# Designing a minibinder against a RelE/ParE family toxin

The target is a type II toxin-antitoxin system RelE/ParE family toxin from Alphaproteobacteria.

Target sequence: MRTVVWSDAARRDYLDIIRYISEDDPFAADSVADRLDAAASRLAHMPTGRRGRIVGTYEKIVTGLPYIIAYAIGASPTGGEAVTILHVIMARVTGRLGAGQRSV

Starting binder: MNYYEQFEKFLKKLAKEFPDISKEKKYEVLKEYMPENLELFKDIDELYDVIKSDLEVYIEEQQ

This is the structural model for those sequences.
């Protein structure tokens, strides 16, 4: 089983998201935090998603939330393999799973 | 097509496209994107592409 490592950038993204939501709804912020944590943990069990924009990375849509986890898999500093969370990105409004007409 | 028919259709397609992935792993990915209480899929082809991509990444990282 791989370990989960959050990069400094990903930790900053995570905290920015939680802080932003918490200003209006602290309970929603807790729920989002739990779901982001669970999504990262699932990647350690089963790496999924799509190839990221940067070679060697993957991107995973967090279902039910407007966020994408950018991550990479590699050697852990403590031995074995790690899933390193690189960023947590706001998904675009044009959503690939949404019902949208193609624009000219 | 109802939820169960769509789920079975995807499972059959995945069985053909990913014969080396266990049925249990296919179920796990399908359930992530298609919970039982989901009434309508907004874009079925895009949904399948996301599920297919998940399994492609999984295969790549098993080596």

All structures here, and all judgments of whether binding rises, falls or holds, are computed rather than measured.

## The end of helix 4 and the edge of helix 3

Binder Glu61, in helix 4, lies against target Pro47, Tyr58 and Ile73, with hydrogen bonds to that tyrosine and, through backbone, to target Arg2. Would Glu61Phe hurt binding? No, it is predicted to help, and it becomes the best design so far. Phenylalanine gives up the bond to the tyrosine but keeps the other contacts. This largely nonpolar patch probably suits a hydrophobic ring better than a carboxylate.

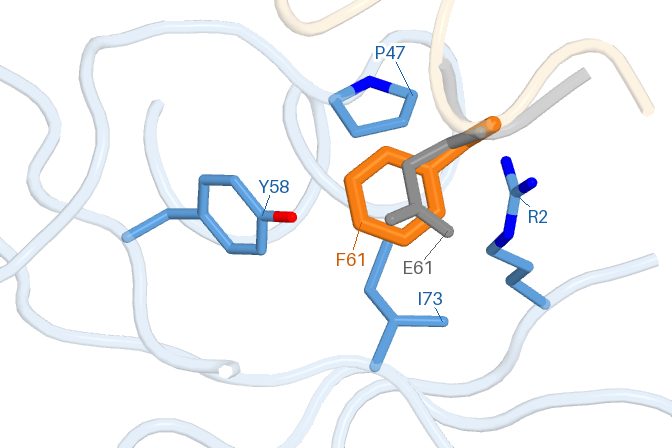
Glu61Phe beside target Arg2, Pro47, Tyr58 and Ile73, with the old side chain gray, the new one orange and target residues blue. The close-ups each come from a single predicted structure, whose polar contacts are dashed; the text follows the consensus of the predictions, so the two can differ.

Binder Glu36, in helix 3, has no lasting contact with the target. Is Glu36Ser worth synthesizing for tighter binding? Probably not; predicted binding is about the same, and the substitution is not kept. Serine makes no lasting contact either, so there seems little to gain or lose.

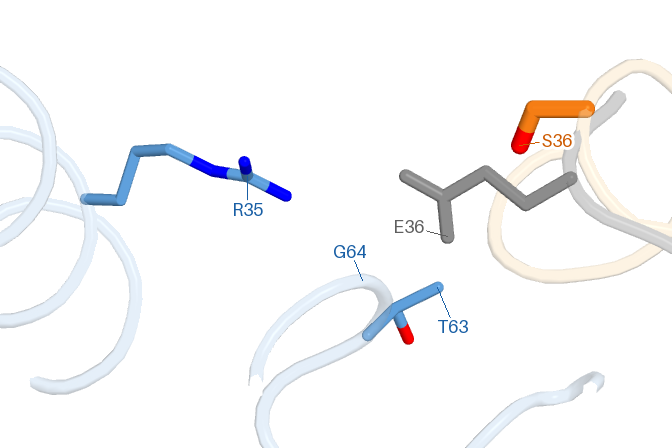
Glu36Ser with target Arg35, Thr63 and Gly64.

## The faces of helices 2 and 4

Binder Asp54, in helix 4, touches target Thr48, hydrogen-bonds to the Gly49 backbone and forms a salt bridge with target Lys60. How does Asp54Glu rate? Harmful, most likely. Glutamate keeps these interactions and adds a hydrogen bond to Thr48, but binder Tyr33 loses its bond to Lys60 and binder Val29 leaves target Met46. The longer side chain may satisfy its own partners at the expense of helix 2.

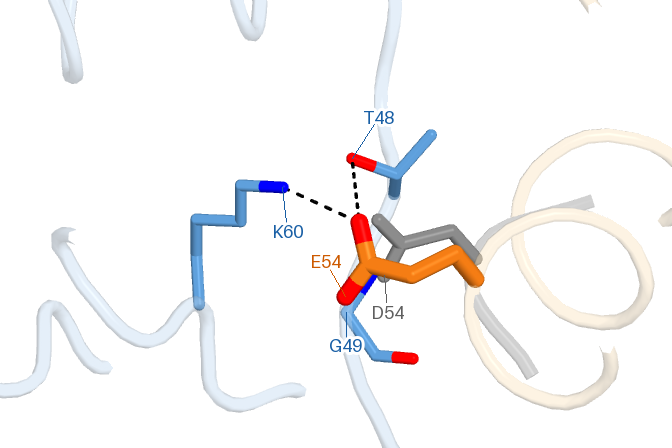
Asp54Glu with target Thr48, Gly49 and Lys60.

Binder Glu32, in helix 2, pairs with target Lys60 and touches Thr63. Binder Val57, in helix 4, rests against target Thr48, Arg50 and Tyr58, while binder Glu36 is free. How does Glu32Leu/Glu36Met/Val57Ile look? Poor; predicted binding deteriorates. Ile57 keeps valine's partners, Met36 finds none, and Leu32 touches target Arg42 instead of Lys60. The missing salt bridge is a plausible cause, though the trial does not isolate it.

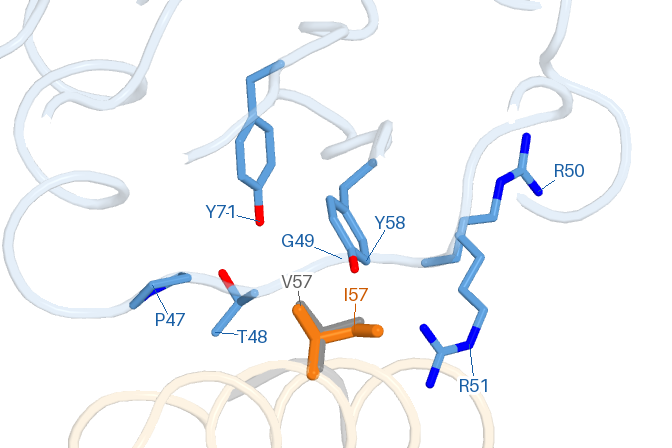
Val57Ile with target Pro47, Thr48, Gly49, Arg50, Arg51, Tyr58 and Tyr71.

Binder Lys25, in helix 2, leans on target Met46, and binder Glu46, in helix 4, on target Arg96. Is Lys25Pro/Glu46Val expected to enhance or reduce affinity? It is expected to reduce it. The binder shifts, Pro25 has no steady partner, and Val46 meets target Gly98. Proline may disturb its helix, and valine removes a negative charge near an arginine; either could contribute.

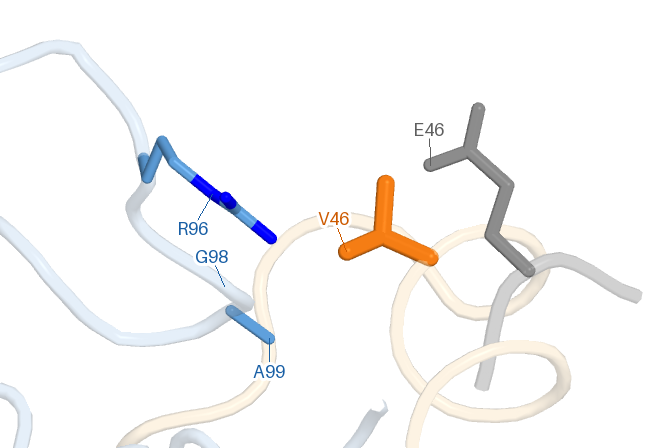
Glu46Val with target Arg96, Gly98 and Ala99.

## Around target Pro47, Tyr58 and Ile73

Binder Phe61 covers this patch, while binder Glu36 makes no steady contact. Does Glu36Met/Phe61Tyr make the binder less effective? Yes, by prediction. Tyr61 keeps the ring's contacts and adds a hydrogen bond to target Tyr58, while Met36 only grazes target Arg35, Thr63 and Gly64. Binder Val57 loses target Arg50. The hydroxyl may be unwelcome here, but methionine's share is unknown.

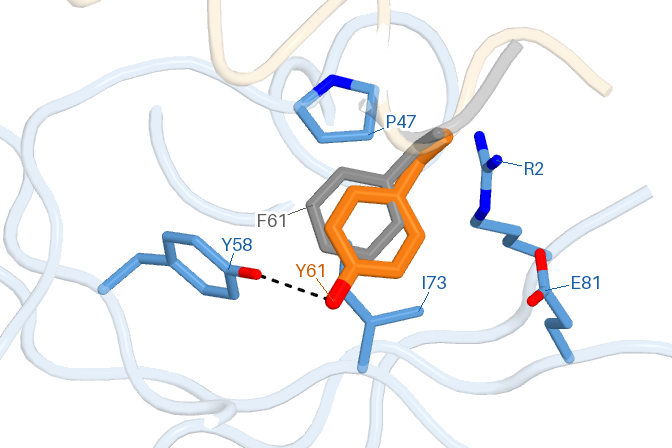
Phe61Tyr with target Arg2, Pro47, Tyr58, Ile73 and Glu81.

Binder Val57 and Phe61 both lie against target Tyr58, on neighboring turns of helix 4, with binder Glu36 still unengaged. Would Glu36Gln/Val57Ser/Phe61Val hurt binding? Yes, it is predicted to hurt badly. The binder cannot be placed reliably, so no new contacts can be described. Shrinking both hydrophobic side chains probably leaves too little surface to grip the patch.

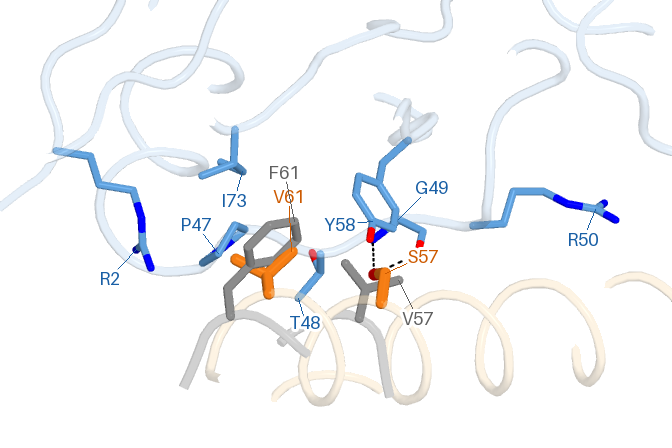
Val57Ser/Phe61Val with target Arg2, Pro47, Thr48, Gly49, Arg50, Tyr58 and Ile73.

## Helices 2 and 3 and the adjoining loop

Binder Lys25 touches target Met46, and binder Leu40, in helix 3, just brushes target Leu97. Is Lys25Asp/Leu40Tyr worth making for tighter binding? Yes, likely worth it: predicted binding improves, and both substitutions join the best design so far. Asp25 stays against Met46, Tyr40 settles against target Gly64, and binder Tyr58 gains contact with target Pro47. A flat ring may fit well over glycine, and an acid may suit this arginine-rich target, but their effects are not separated.

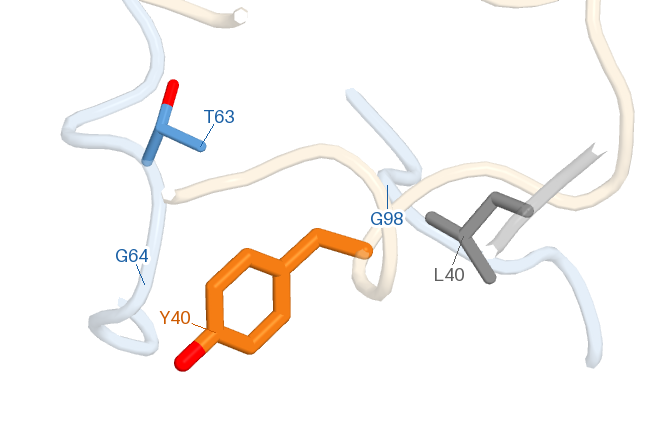
Leu40Tyr with target Thr63, Gly64 and Gly98, the old binder laid onto the new pose.

Binder Glu32 pairs with target Lys60, the binder's loop residue Lys42 skims target Leu97, and binder Phe61 covers its nonpolar patch. How does Glu32Trp/Lys42Tyr/Phe61Val rate? Very harmful, most likely. Trp32 touches target Ala39, Arg42 and Lys60 and hydrogen-bonds to Thr63, Tyr42 meets Leu97, and Val61 still reaches the patch. However, the pose shifts, and binder Tyr58 loses its backbone bond to target Pro47. The added contacts apparently cannot offset losing that bond, the Lys60 salt bridge and the ring at 61.

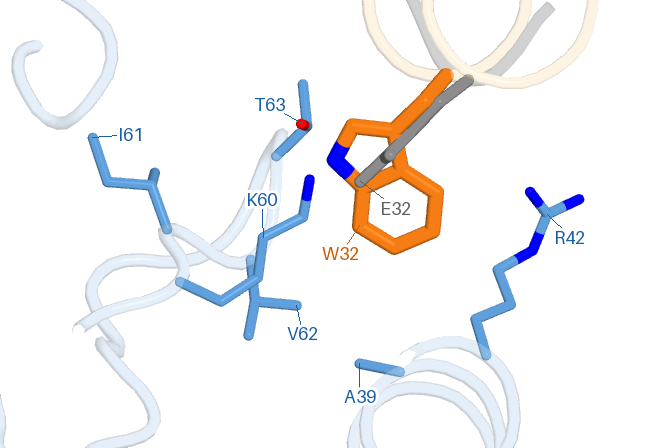
Glu32Trp with target Ala39, Arg42, Lys60, Ile61, Val62 and Thr63.

## Helix 4 and the target loop from Met46 to Arg51

Binder Glu46 lightly touches target Leu97, and binder Tyr58 lies over target Met46 and Pro47. Binder Glu60 forms a salt bridge with target Arg51 and a hydrogen bond with target Tyr58. How does Glu46Asp/Tyr58His/Glu60Lys look? Poor; modelled binding weakens. Asp46 has no steady contact, and His58 keeps Met46 and the backbone bond to Pro47 but no longer packs against the proline. Lys60 on the binder loses both of glutamate's polar interactions, and a positive charge near Arg51 is a likely part of the cost.

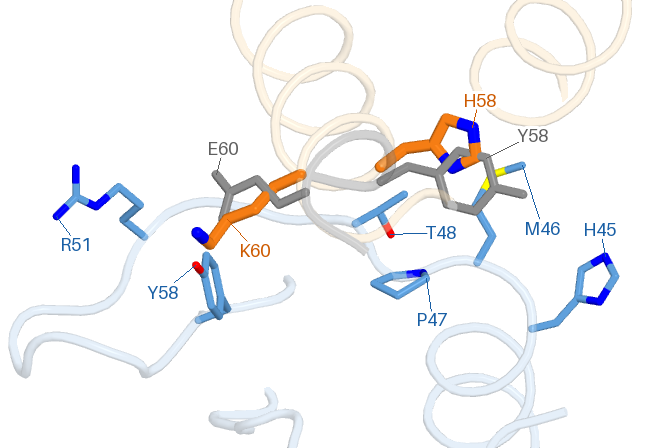
Tyr58His/Glu60Lys with target His45, Met46, Pro47, Thr48, Arg51 and Tyr58.

Binder Asp25 sits by target Met46, and binder Phe61 by target Pro47, Tyr58 and Ile73. Is Asp25Lys/Phe61Glu expected to enhance or reduce affinity? A large reduction is expected. Both restored starting residues keep these neighbors, and Glu61 regains its hydrogen bond to the tyrosine, but binder Tyr58 no longer packs against Pro47. Losing the ring probably matters, as the first trial suggests, and the charge reversal at 25 may add to it.

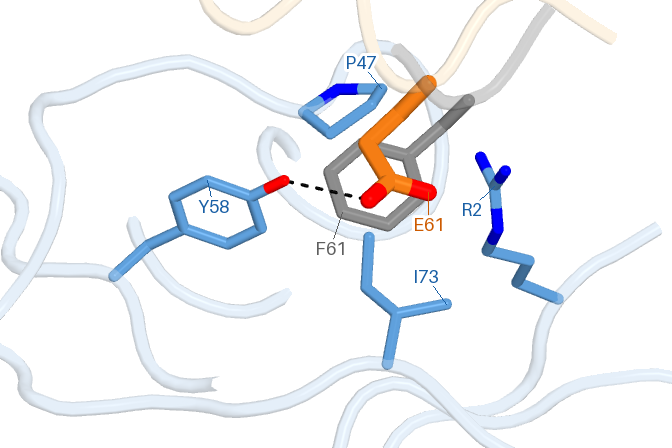
Phe61Glu with target Arg2, Pro47, Tyr58 and Ile73.

Binder Asp25 touches target Met46, and binder Tyr33 hydrogen-bonds to target Lys60 and touches Thr63. Binder Val57 nestles among target Thr48, Gly49, Arg50 and Tyr58. Does Asp25Glu/Tyr33Glu/Val57Glu make the binder less effective? Yes, far less in the prediction, which yields no trustworthy arrangement of the complex. Burying a charge in valine's place is probably costly, and losing the Tyr33 ring may compound it.

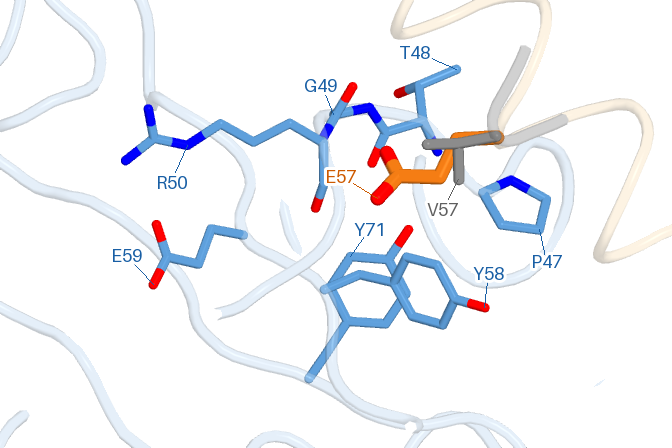
Val57Glu with target Pro47, Thr48, Gly49, Arg50, Tyr58, Glu59 and Tyr71, the variant laid onto the earlier design's pose.

Binder Tyr27, in helix 2, has no steady target contact, while binder Phe61 lies on target Pro47, Tyr58 and Ile73. Would Tyr27Phe/Phe61Glu hurt binding? Yes, it is predicted to hurt. Phe27 remains unengaged, and Glu61 again hydrogen-bonds to the target tyrosine. Together with the first trial, this suggests that the bond is worth less than phenylalanine's hydrophobic cover.

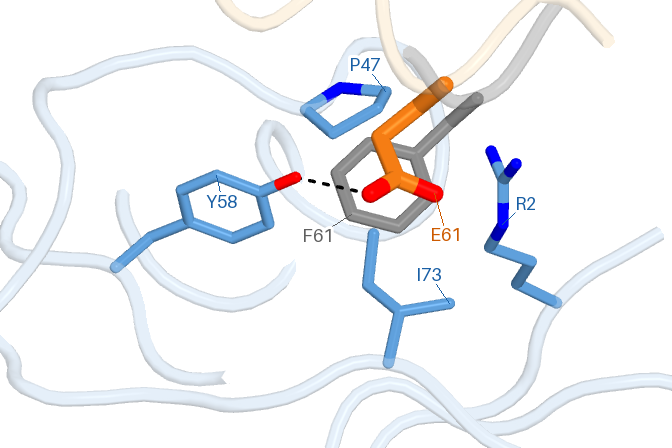
Phe61Glu with target Arg2, Pro47, Tyr58 and Ile73.

Binder Ser53 and Asp54 both hydrogen-bond to the backbone of target Gly49, with Asp54 also pairing with target Lys60. Binder Asp25 touches target Met46. Is Asp25Ile/Ser53Tyr/Asp54Asn worth synthesizing? No, it is predicted to bind far worse, and its placement is too uncertain to read contacts from. Tyrosine may be too bulky so close to the loop, and neutral asparagine cannot form the salt bridge.

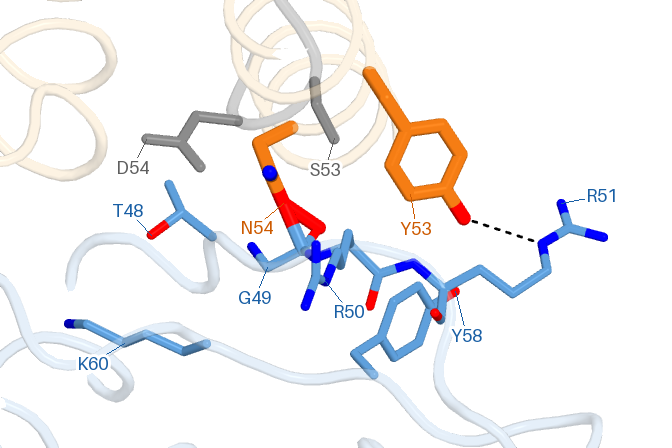
Ser53Tyr/Asp54Asn with target Thr48, Gly49, Arg50, Arg51, Tyr58 and Lys60.

Binder Val29 touches target Met46, binder Asn37 touches target Thr63, and binder Asp54 links target Gly49 and Lys60. How does Val29Glu/Asn37Leu/Asp54Leu rate? Very harmful, most likely, with no dependable binding pose emerging. Leucine cannot supply aspartate's polar interactions, and glutamate puts a charge against methionine. Both are plausible mismatches, though neither is tested alone.

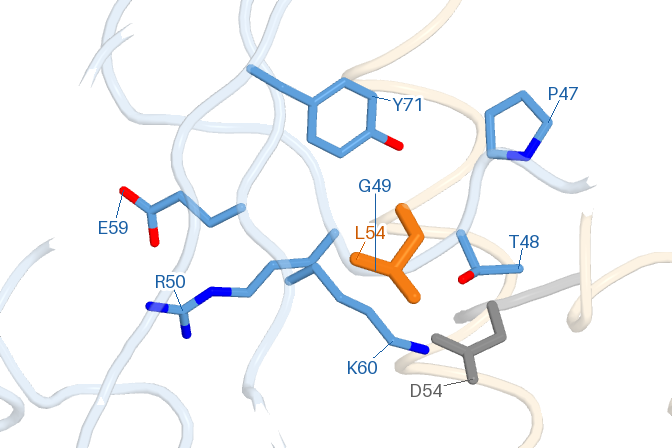
Asp54Leu with target Pro47, Thr48, Gly49, Arg50, Glu59, Lys60 and Tyr71, the variant laid onto the earlier design's pose.

## Helix 3 and the flanks of the interface

Binder Asn37, in helix 3, rests against target Thr63. How does Asn37Asp look? Poor; predicted binding declines. Aspartate makes only glancing contact with target Thr63 and Gly64. Since the two side chains are nearly the same size, the likely problem is a charge with no positive partner at this spot.

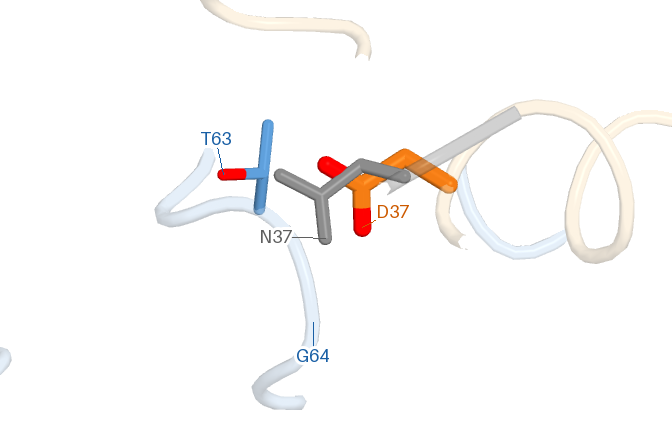
Asn37Asp with target Thr63 and Gly64.

Binder Lys9, in helix 1, and Leu38 and Glu39, in helix 3, all lack steady target contacts. Is Lys9Glu/Leu38Ile/Glu39Lys expected to enhance or reduce affinity? It is expected to enhance it, and all three substitutions enter the best design so far. Glu9 and Ile38 remain unengaged, but Lys39 makes a backbone hydrogen bond with target Arg96, and binder Glu46 meets target Ala99. Helix 3 may sit better against this loop, though the contacts do not reveal which substitution is responsible.

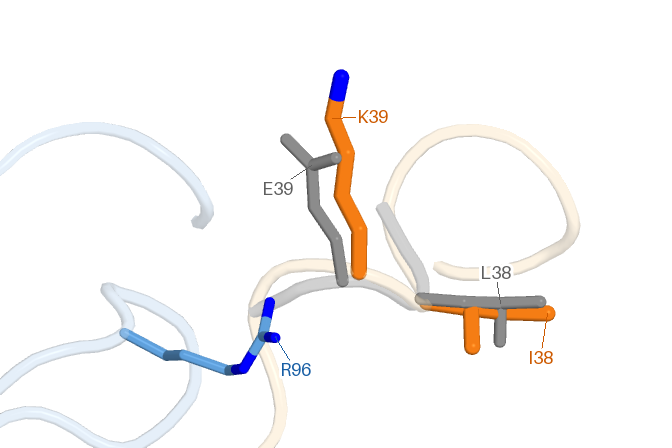
Leu38Ile/Glu39Lys with target Arg96.

Binder Asp25 touches target Met46, binder Val50 in helix 4 grazes target Ala99, and binder Glu60 bonds to target Arg51 and Tyr58. Does Asp25Glu/Val50Gly/Glu60Lys make the binder less effective? Yes, it is predicted to be far less effective. Glu25 hardly reaches Met46, Gly50 has no steady contact, and the new lysine only rests on the tyrosine. The pose shifts, with binder Val29, Tyr33 and Asn37 losing contacts while helix 3 gains others. The charge reversal again looks costly, and glycine may loosen helix 4.

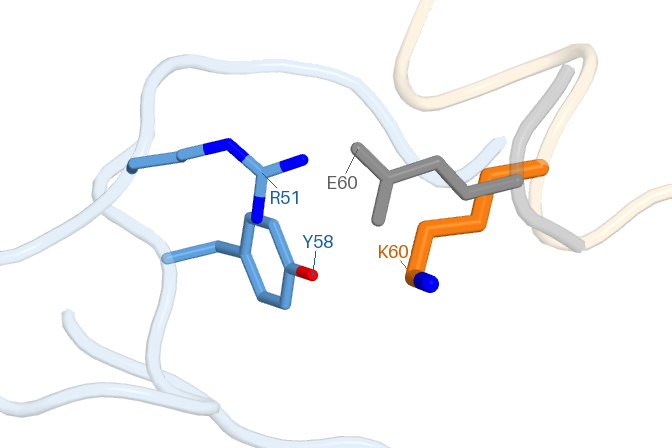
Glu60Lys with target Arg51 and Tyr58.

## What this target wants from a binder

The best design overall carries Lys9Glu/Lys25Asp/Leu38Ile/Glu39Lys/Leu40Tyr/Glu61Phe. It is predicted to bind far better than the starting binder, with a confidently modelled interface.

Final binder: MNYYEQFEEFLKKLAKEFPDISKEDKYEVLKEYMPENIKYFKDIDELYDVIKSDLEVYIEFQQ

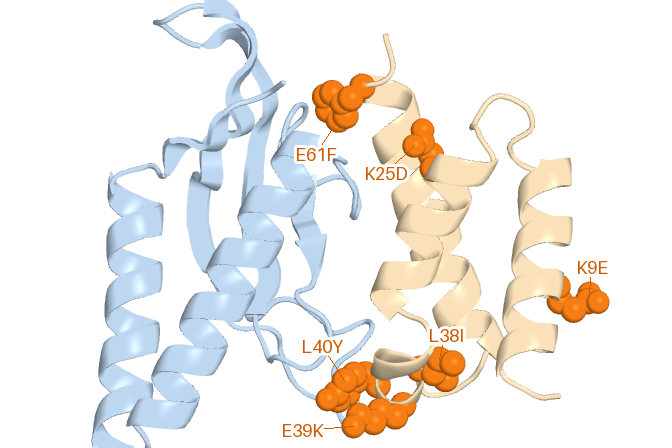
The whole final complex, with the target pale blue, the binder pale orange and side chains that differ from the start as orange spheres.

The predictions favor an interface centered on helix 4. Binder position 61 does best with phenylalanine against target Pro47, Tyr58 and Ile73, supported by a compact hydrophobic Val57 and by binder Tyr58 over target Met46 and Pro47. Small polar Ser53 and Asp54 hold the backbone of target Gly49.

They also favor acids facing the target's basic residues: binder Asp54 and Glu32 at target Lys60, with Glu32 also reaching Arg42, and binder Glu60 at target Arg51. On the flanks, binder Asp25, Glu28 and Val29 surround target Met46, and binder Tyr33 bonds to target Lys60. Neutral binder Asn37 meets target Thr63, while binder Lys39, Tyr40 and Phe41 engage the target loop from Arg96 to Gly98.

The predictions argue against glutamate at binder positions 54 and 61 and aspartate at 37, each compared in a single substitution. Combined trials also caution against removing the acids at 32, 54 or 60, making 57 polar, shrinking 61, adding bulk at 53, or putting proline or glycine in the contacting helices. Here an extra hydrogen bond is no guarantee of better predicted binding, especially if it costs hydrophobic packing or displaces a neighbor.